Researcher: The target is a type II toxin-antitoxin system mRNA interferase toxin of the RelE/StbE family.

Its sequence: MKMRYKERYTKLFLKDVKVIKKDKVLLDRLNKKIDQILENPEHYPPKRYELKGKRSAHVGSYVILFEVVGEIVIFYRYRHHDHVYK

The starting nanobody, numbered sequentially along its chain: QVQLQESGGGLVQAGGSLRLSCAASGFTINDGFSGWYRQAPGKEREFVAAIIDGRDTYYADSVKGRFTISRDNAKNTVYLQMNSLKPEDTAVYYCAAEGDYGGSDGLYWGQGTQVTVSS

Modeller: Every structure and binding effect described here is a computational prediction, not a measurement.

Researcher: What does D to E at position 100, in the binder's CDR3, do?

Modeller: It is predicted to boost binding greatly, and this mutant becomes the baseline. D100 has no steady contact, while the longer glutamate just reaches target L12 and K15. Binder D105 switches its salt bridge from target K15 to K54, and binder F33 leaves target T10. The gain may owe more to this rearrangement than to E100's faint contacts.

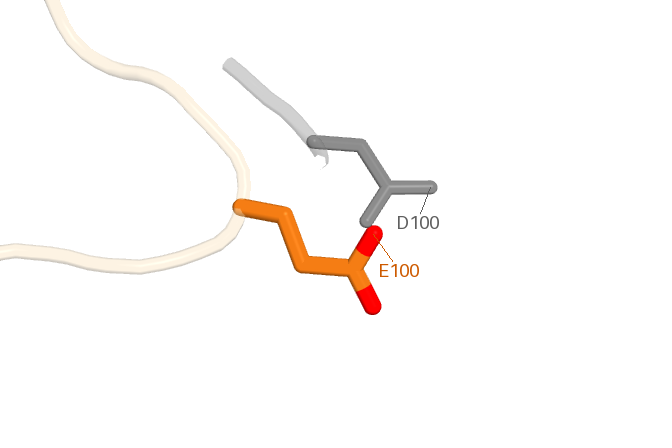
D to E at position 100, with the old side chain gray and the new one orange; target residues, where drawn in close-ups, are blue. The close-ups each come from a single predicted structure, whose polar contacts are dashed; the description keeps to bonds found in a majority of the models.

Researcher: And L to W at position 107, also in CDR3?

Modeller: That mutant is expected to be a much weaker binder. Both residues rest against target Y76, but binder D105 returns from target K54 to K15. The bulky indole may displace the neighbouring loop.

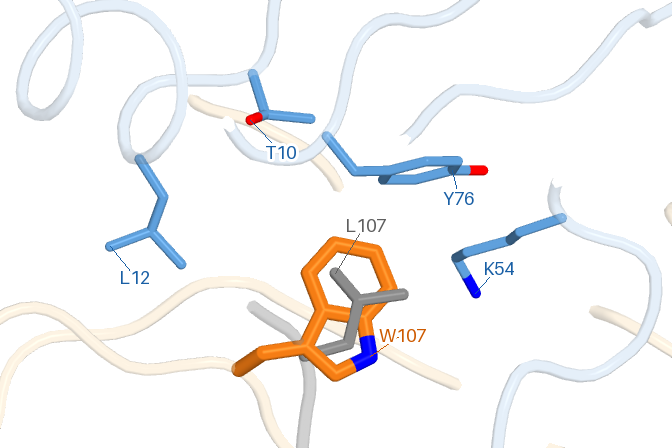
L to W at position 107, with target T10, L12, K54 and Y76.

Researcher: What about E to I at position 98 in CDR3?

Modeller: It is predicted to be severely deleterious. E98 lies against target T10, K11 and L12 and hydrogen-bonds to the backbone of the latter two. Isoleucine's side chain cannot make those bonds, which probably explains why the mutant cannot be placed reliably on the target.

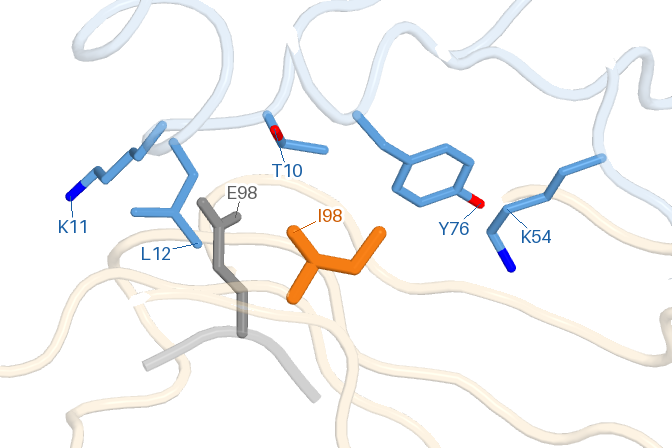
E to I at position 98, laid onto the baseline pose, with target T10, K11, L12, K54 and Y76.

Researcher: In CDR1, how does F to L at position 33 fare?

Modeller: It gives a poorer predicted binder. Leucine keeps the contacts with target I74 and Y76 and adds T10, while binder E44 gains a salt bridge to target K52. These contacts don't explain the decline, though a broad ring may cover this patch better.

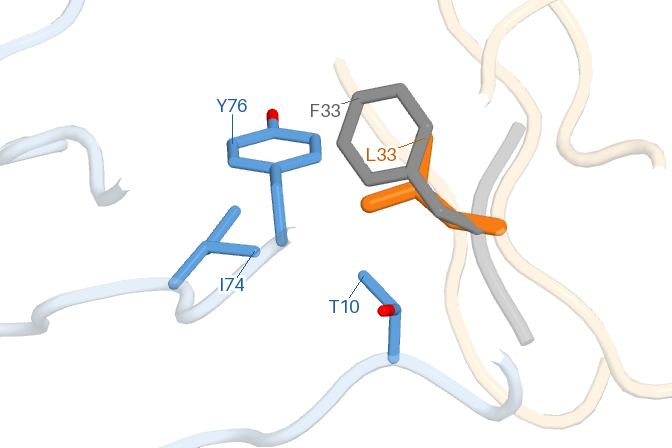
F to L at position 33, with target T10, I74 and Y76.

Researcher: And D to H at position 56, in CDR2?

Modeller: The edit is predicted to be neutral, so the baseline stands. Histidine leans against target R8 in place of aspartate's salt bridge, and binder S104 gains a hydrogen bond to target E50. The charge pair appears dispensable.

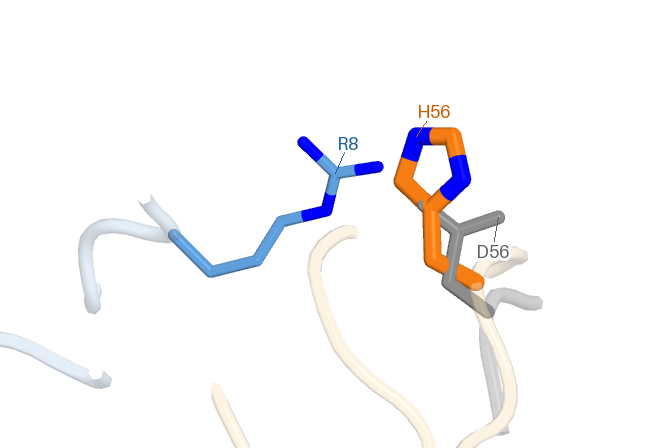
D to H at position 56, beside target R8.

Researcher: What happens with L to F at position 107?

Modeller: It is predicted to diminish binding sharply. Phenylalanine retains target Y76 and adds L12, but binder D105 abandons target K54 for K15 and L12. Both aromatic replacements cost that K54 bridge, suggesting that leucine's size suits the loop.

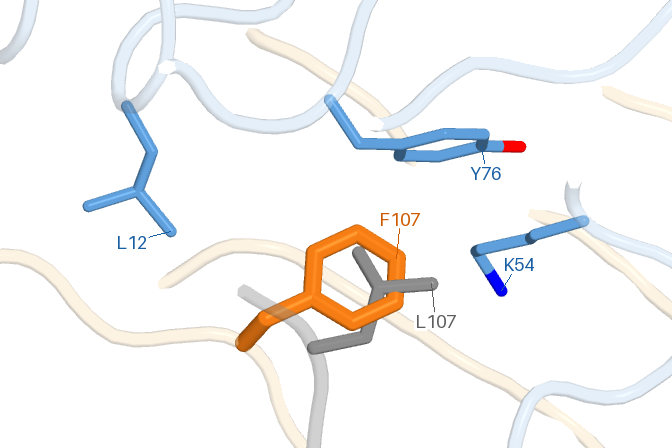
L to F at position 107, with target L12, K54 and Y76.

Researcher: How about G to I at position 99 in CDR3?

Modeller: It is predicted to be harmful. Either residue only grazes target L12. Binder E98 gains a hydrogen bond to target T10 and binder E100 a salt bridge to target K15, while binder I52 loses target R8. With such mixed contacts, one possible cause is that the loop needs glycine's flexibility.

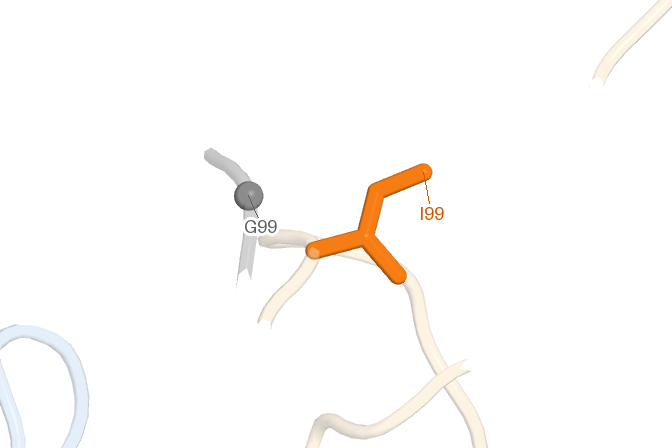
Close-up of G to I at position 99.

Researcher: Further along CDR3, what does S to E at position 104 do?

Modeller: The mutant is a far poorer predicted binder. Serine sits against target Y85, whereas glutamate finds no lasting partner. The binder shifts, and its D105 again trades target K54 for K15. The added length or charge may be responsible.

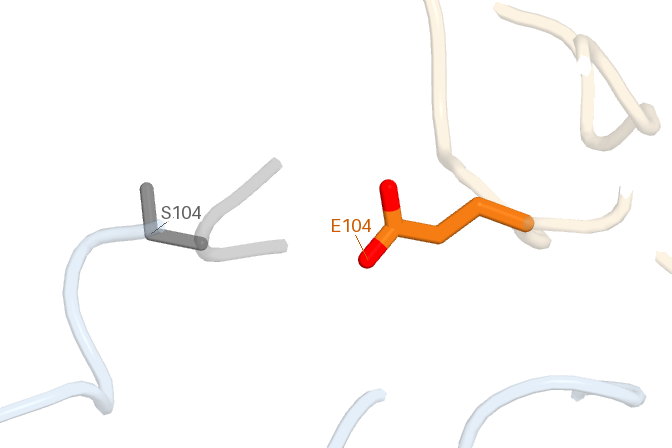
S to E at position 104, with the old binder laid onto the new pose.

Researcher: And G to F at position 99?

Modeller: That is predicted to be highly deleterious. Glycine skims target L12, but with phenylalanine no dependable binding arrangement emerges. Together with isoleucine, this suggests little tolerance for bulk here.

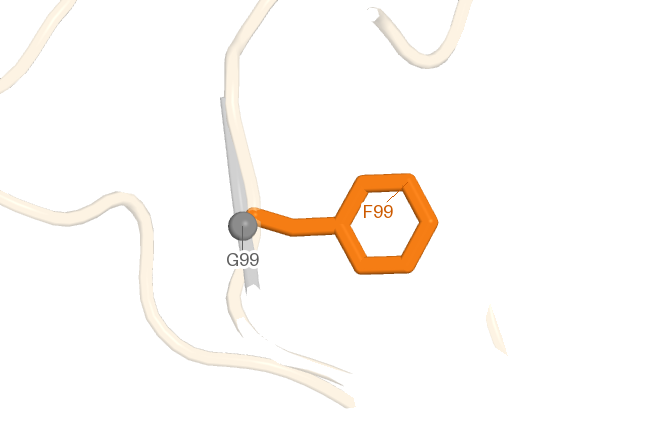
Close-up of G to F at position 99.

Researcher: What of G to L at position 32 in CDR1?

Modeller: It is expected to make a much weaker binder. G32 lightly brushes target K11, and the leucine mutant's placement is too uncertain to assign contacts. There may be no room for a large side chain.

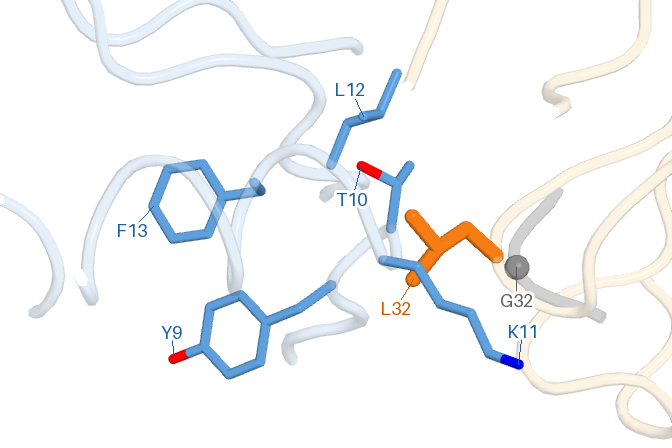
G to L at position 32, laid onto the baseline pose, with target Y9 through F13.

Researcher: How does D to E at position 56 compare?

Modeller: It is predicted to be harmless, without a gain, and is not kept. Glutamate preserves the salt bridge to target R8 and also lies against that residue, so extra reach seems to add little.

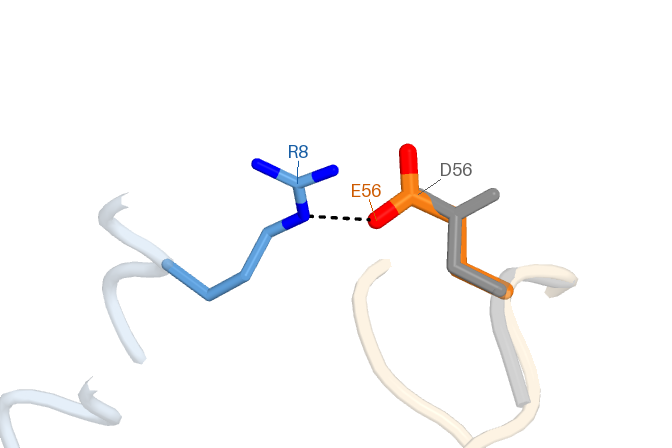
D to E at position 56, beside target R8.

Researcher: Also in CDR2, what about I to F at position 52?

Modeller: It is predicted to be beneficial and joins E100 in the baseline. Both side chains contact target R8 and I74, but a flat ring may fit more broadly against the arginine and isoleucine. Elsewhere, binder F33 regains target T10, binder D56 settles against target R8, and binder E100 forms a salt bridge with target K15.

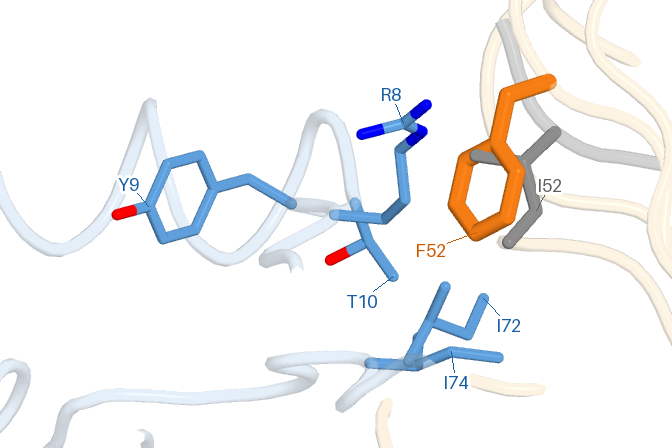
I to F at position 52, with target R8, Y9, T10, I72 and I74.

Researcher: And G to E at position 106 in CDR3?

Modeller: That is predicted to be very harmful. Glycine lightly touches target L12 and R77, and glutamate keeps only the faint L12 contact. The binder moves, losing the snug fit of its Y37 against target E67 and its D56 against target R8, along with E100's bridge to target K15. A side chain here may distort the loop.

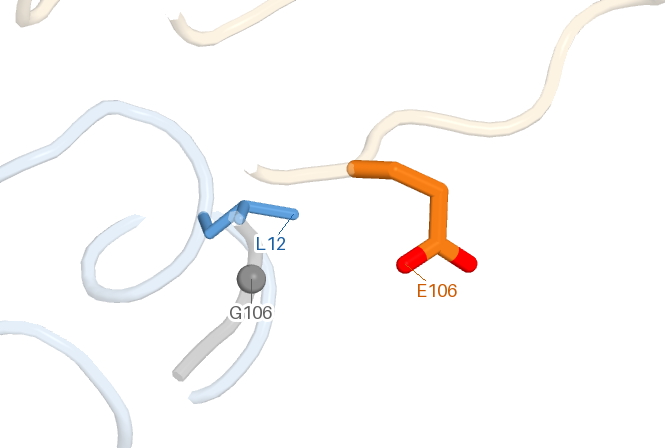
G to E at position 106 near target L12, with the old binder laid onto the new pose.

Researcher: What does F to S at position 33 do?

Modeller: It is predicted to diminish binding. Phenylalanine covers target T10, I74 and Y76, while little serine scarcely reaches T10. Binder Y58 also loses its hydrogen bond to target R8. New contacts elsewhere apparently cannot replace the ring's hydrophobic surface.

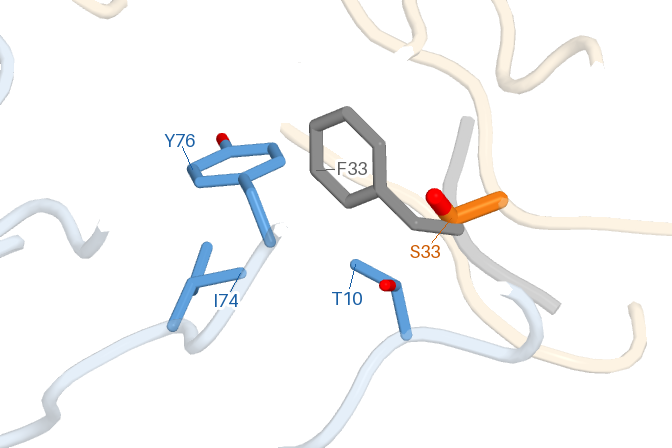
F to S at position 33, with target T10, I74 and Y76.

Researcher: How about D to P at position 53 in CDR2?

Modeller: This mutant is expected to be a stronger binder and becomes the baseline. Aspartate has no stable partner, whereas proline nestles against target K11. Binder F52 adds target I72, and binder Y58 leaves target R8 for V69 and a hydrogen bond to the E71 backbone. Proline may both supply nonpolar surface and stiffen the loop favorably.

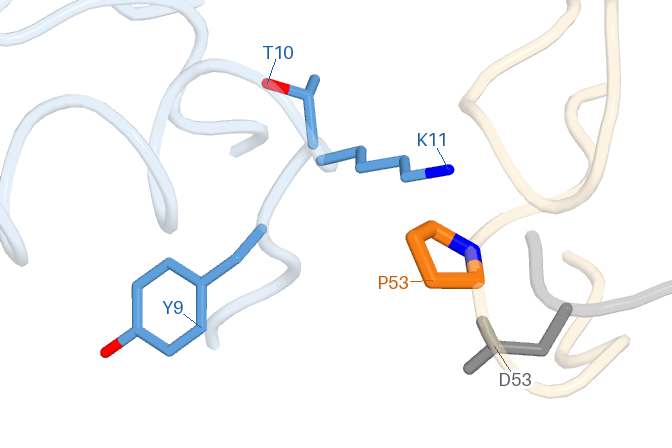
D to P at position 53, with target Y9, T10 and K11.

Researcher: And D to Q at position 56?

Modeller: It is predicted to be neutral, and aspartate stays. Glutamine remains against target R8 without the salt bridge, while binder P53 picks up target T10. Again, the charge seems optional.

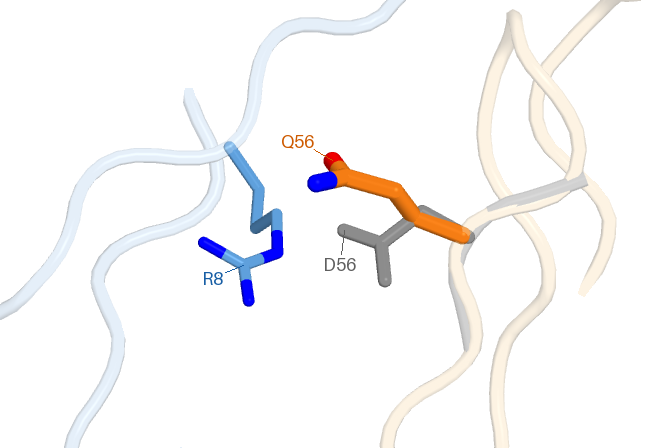
D to Q at position 56, beside target R8.

Researcher: What follows from S to G at position 104?

Modeller: The result is a poorer predicted binder. In this baseline, serine contacts target L51 and its backbone hydrogen-bonds to target R79. Glycine holds neither, and binder D105 leaves target L51 and K54 for K15. Since glutamate also loses its hold here, serine's modest size may help position the loop.

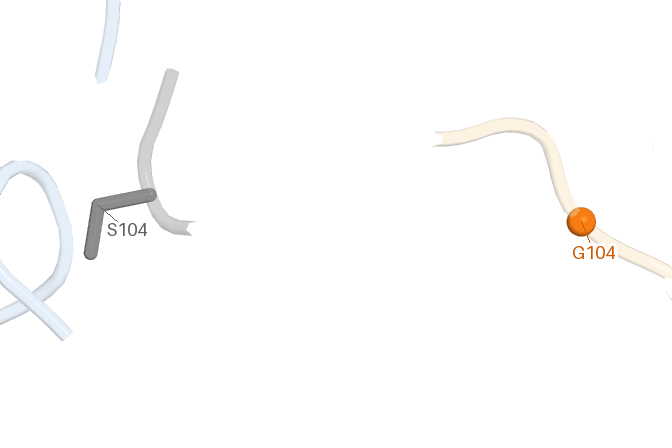
S to G at position 104, with the old binder laid onto the new pose.

Researcher: And G to N at position 106?

Modeller: It is predicted to be deleterious. Asparagine still grazes target L12 but no longer R77. Binder S104 and D105 lose contact with target L51, and D105 fits less closely against target K54. As with glutamate, the loop seems to prefer glycine.

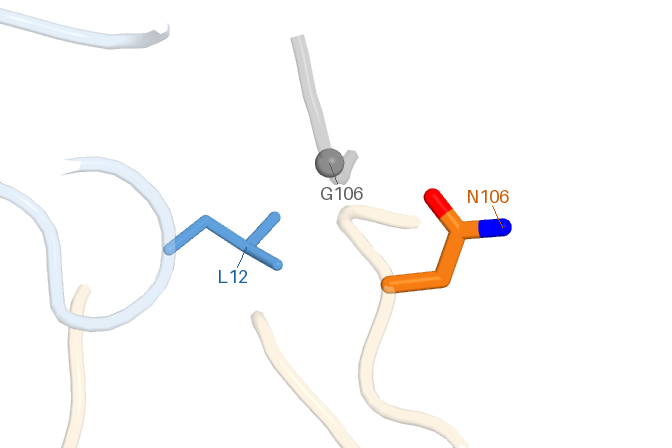
G to N at position 106 near target L12, with the old binder laid onto the new pose.

Researcher: Which design comes out best overall?

Modeller: The one combining D to E at position 100, I to F at position 52 and D to P at position 53. It is a far better predicted binder than the start, with a confidently modelled interface.

Its sequence: QVQLQESGGGLVQAGGSLRLSCAASGFTINDGFSGWYRQAPGKEREFVAAIFPGRDTYYADSVKGRFTISRDNAKNTVYLQMNSLKPEDTAVYYCAAEGEYGGSDGLYWGQGTQVTVSS

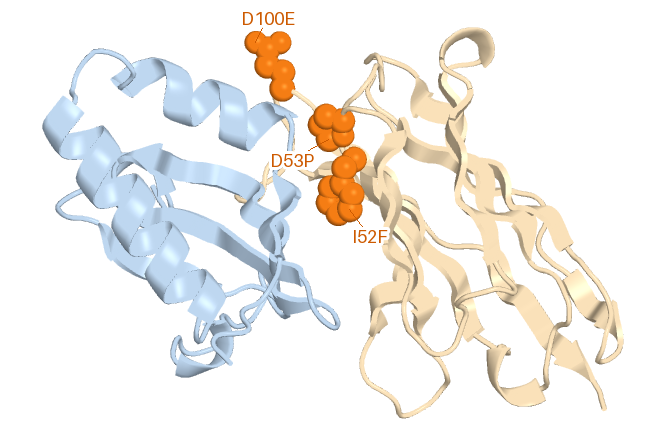
The final complex, with the target pale blue, the binder pale orange and side chains that differ from the start as orange spheres.

Researcher: What does this target want from a binder?

Modeller: The predictions favor phenylalanine at binder positions 33 and 52, covering target R8, T10, I72, I74 and Y76, with proline at 53 against target K11. The binder's framework also takes part, though no edit probes it: Y37 hydrogen-bonds to target E67 and Y76, and F47 meets target V69.

In CDR3, they favor glutamate at 98 for bonding to the backbone of target K11 and L12, glutamate over aspartate at 100, serine at 104 and leucine at 107. Several poorer predicted binders lose the salt bridge from binder D105 to target K54, so it looks worth preserving. Binder position 56 accepts D, E, H or Q about equally. The predictions argue against replacing the binder's glycines at 32, 99 and 106 with larger residues, shrinking its F33, or putting an aromatic ring at 107.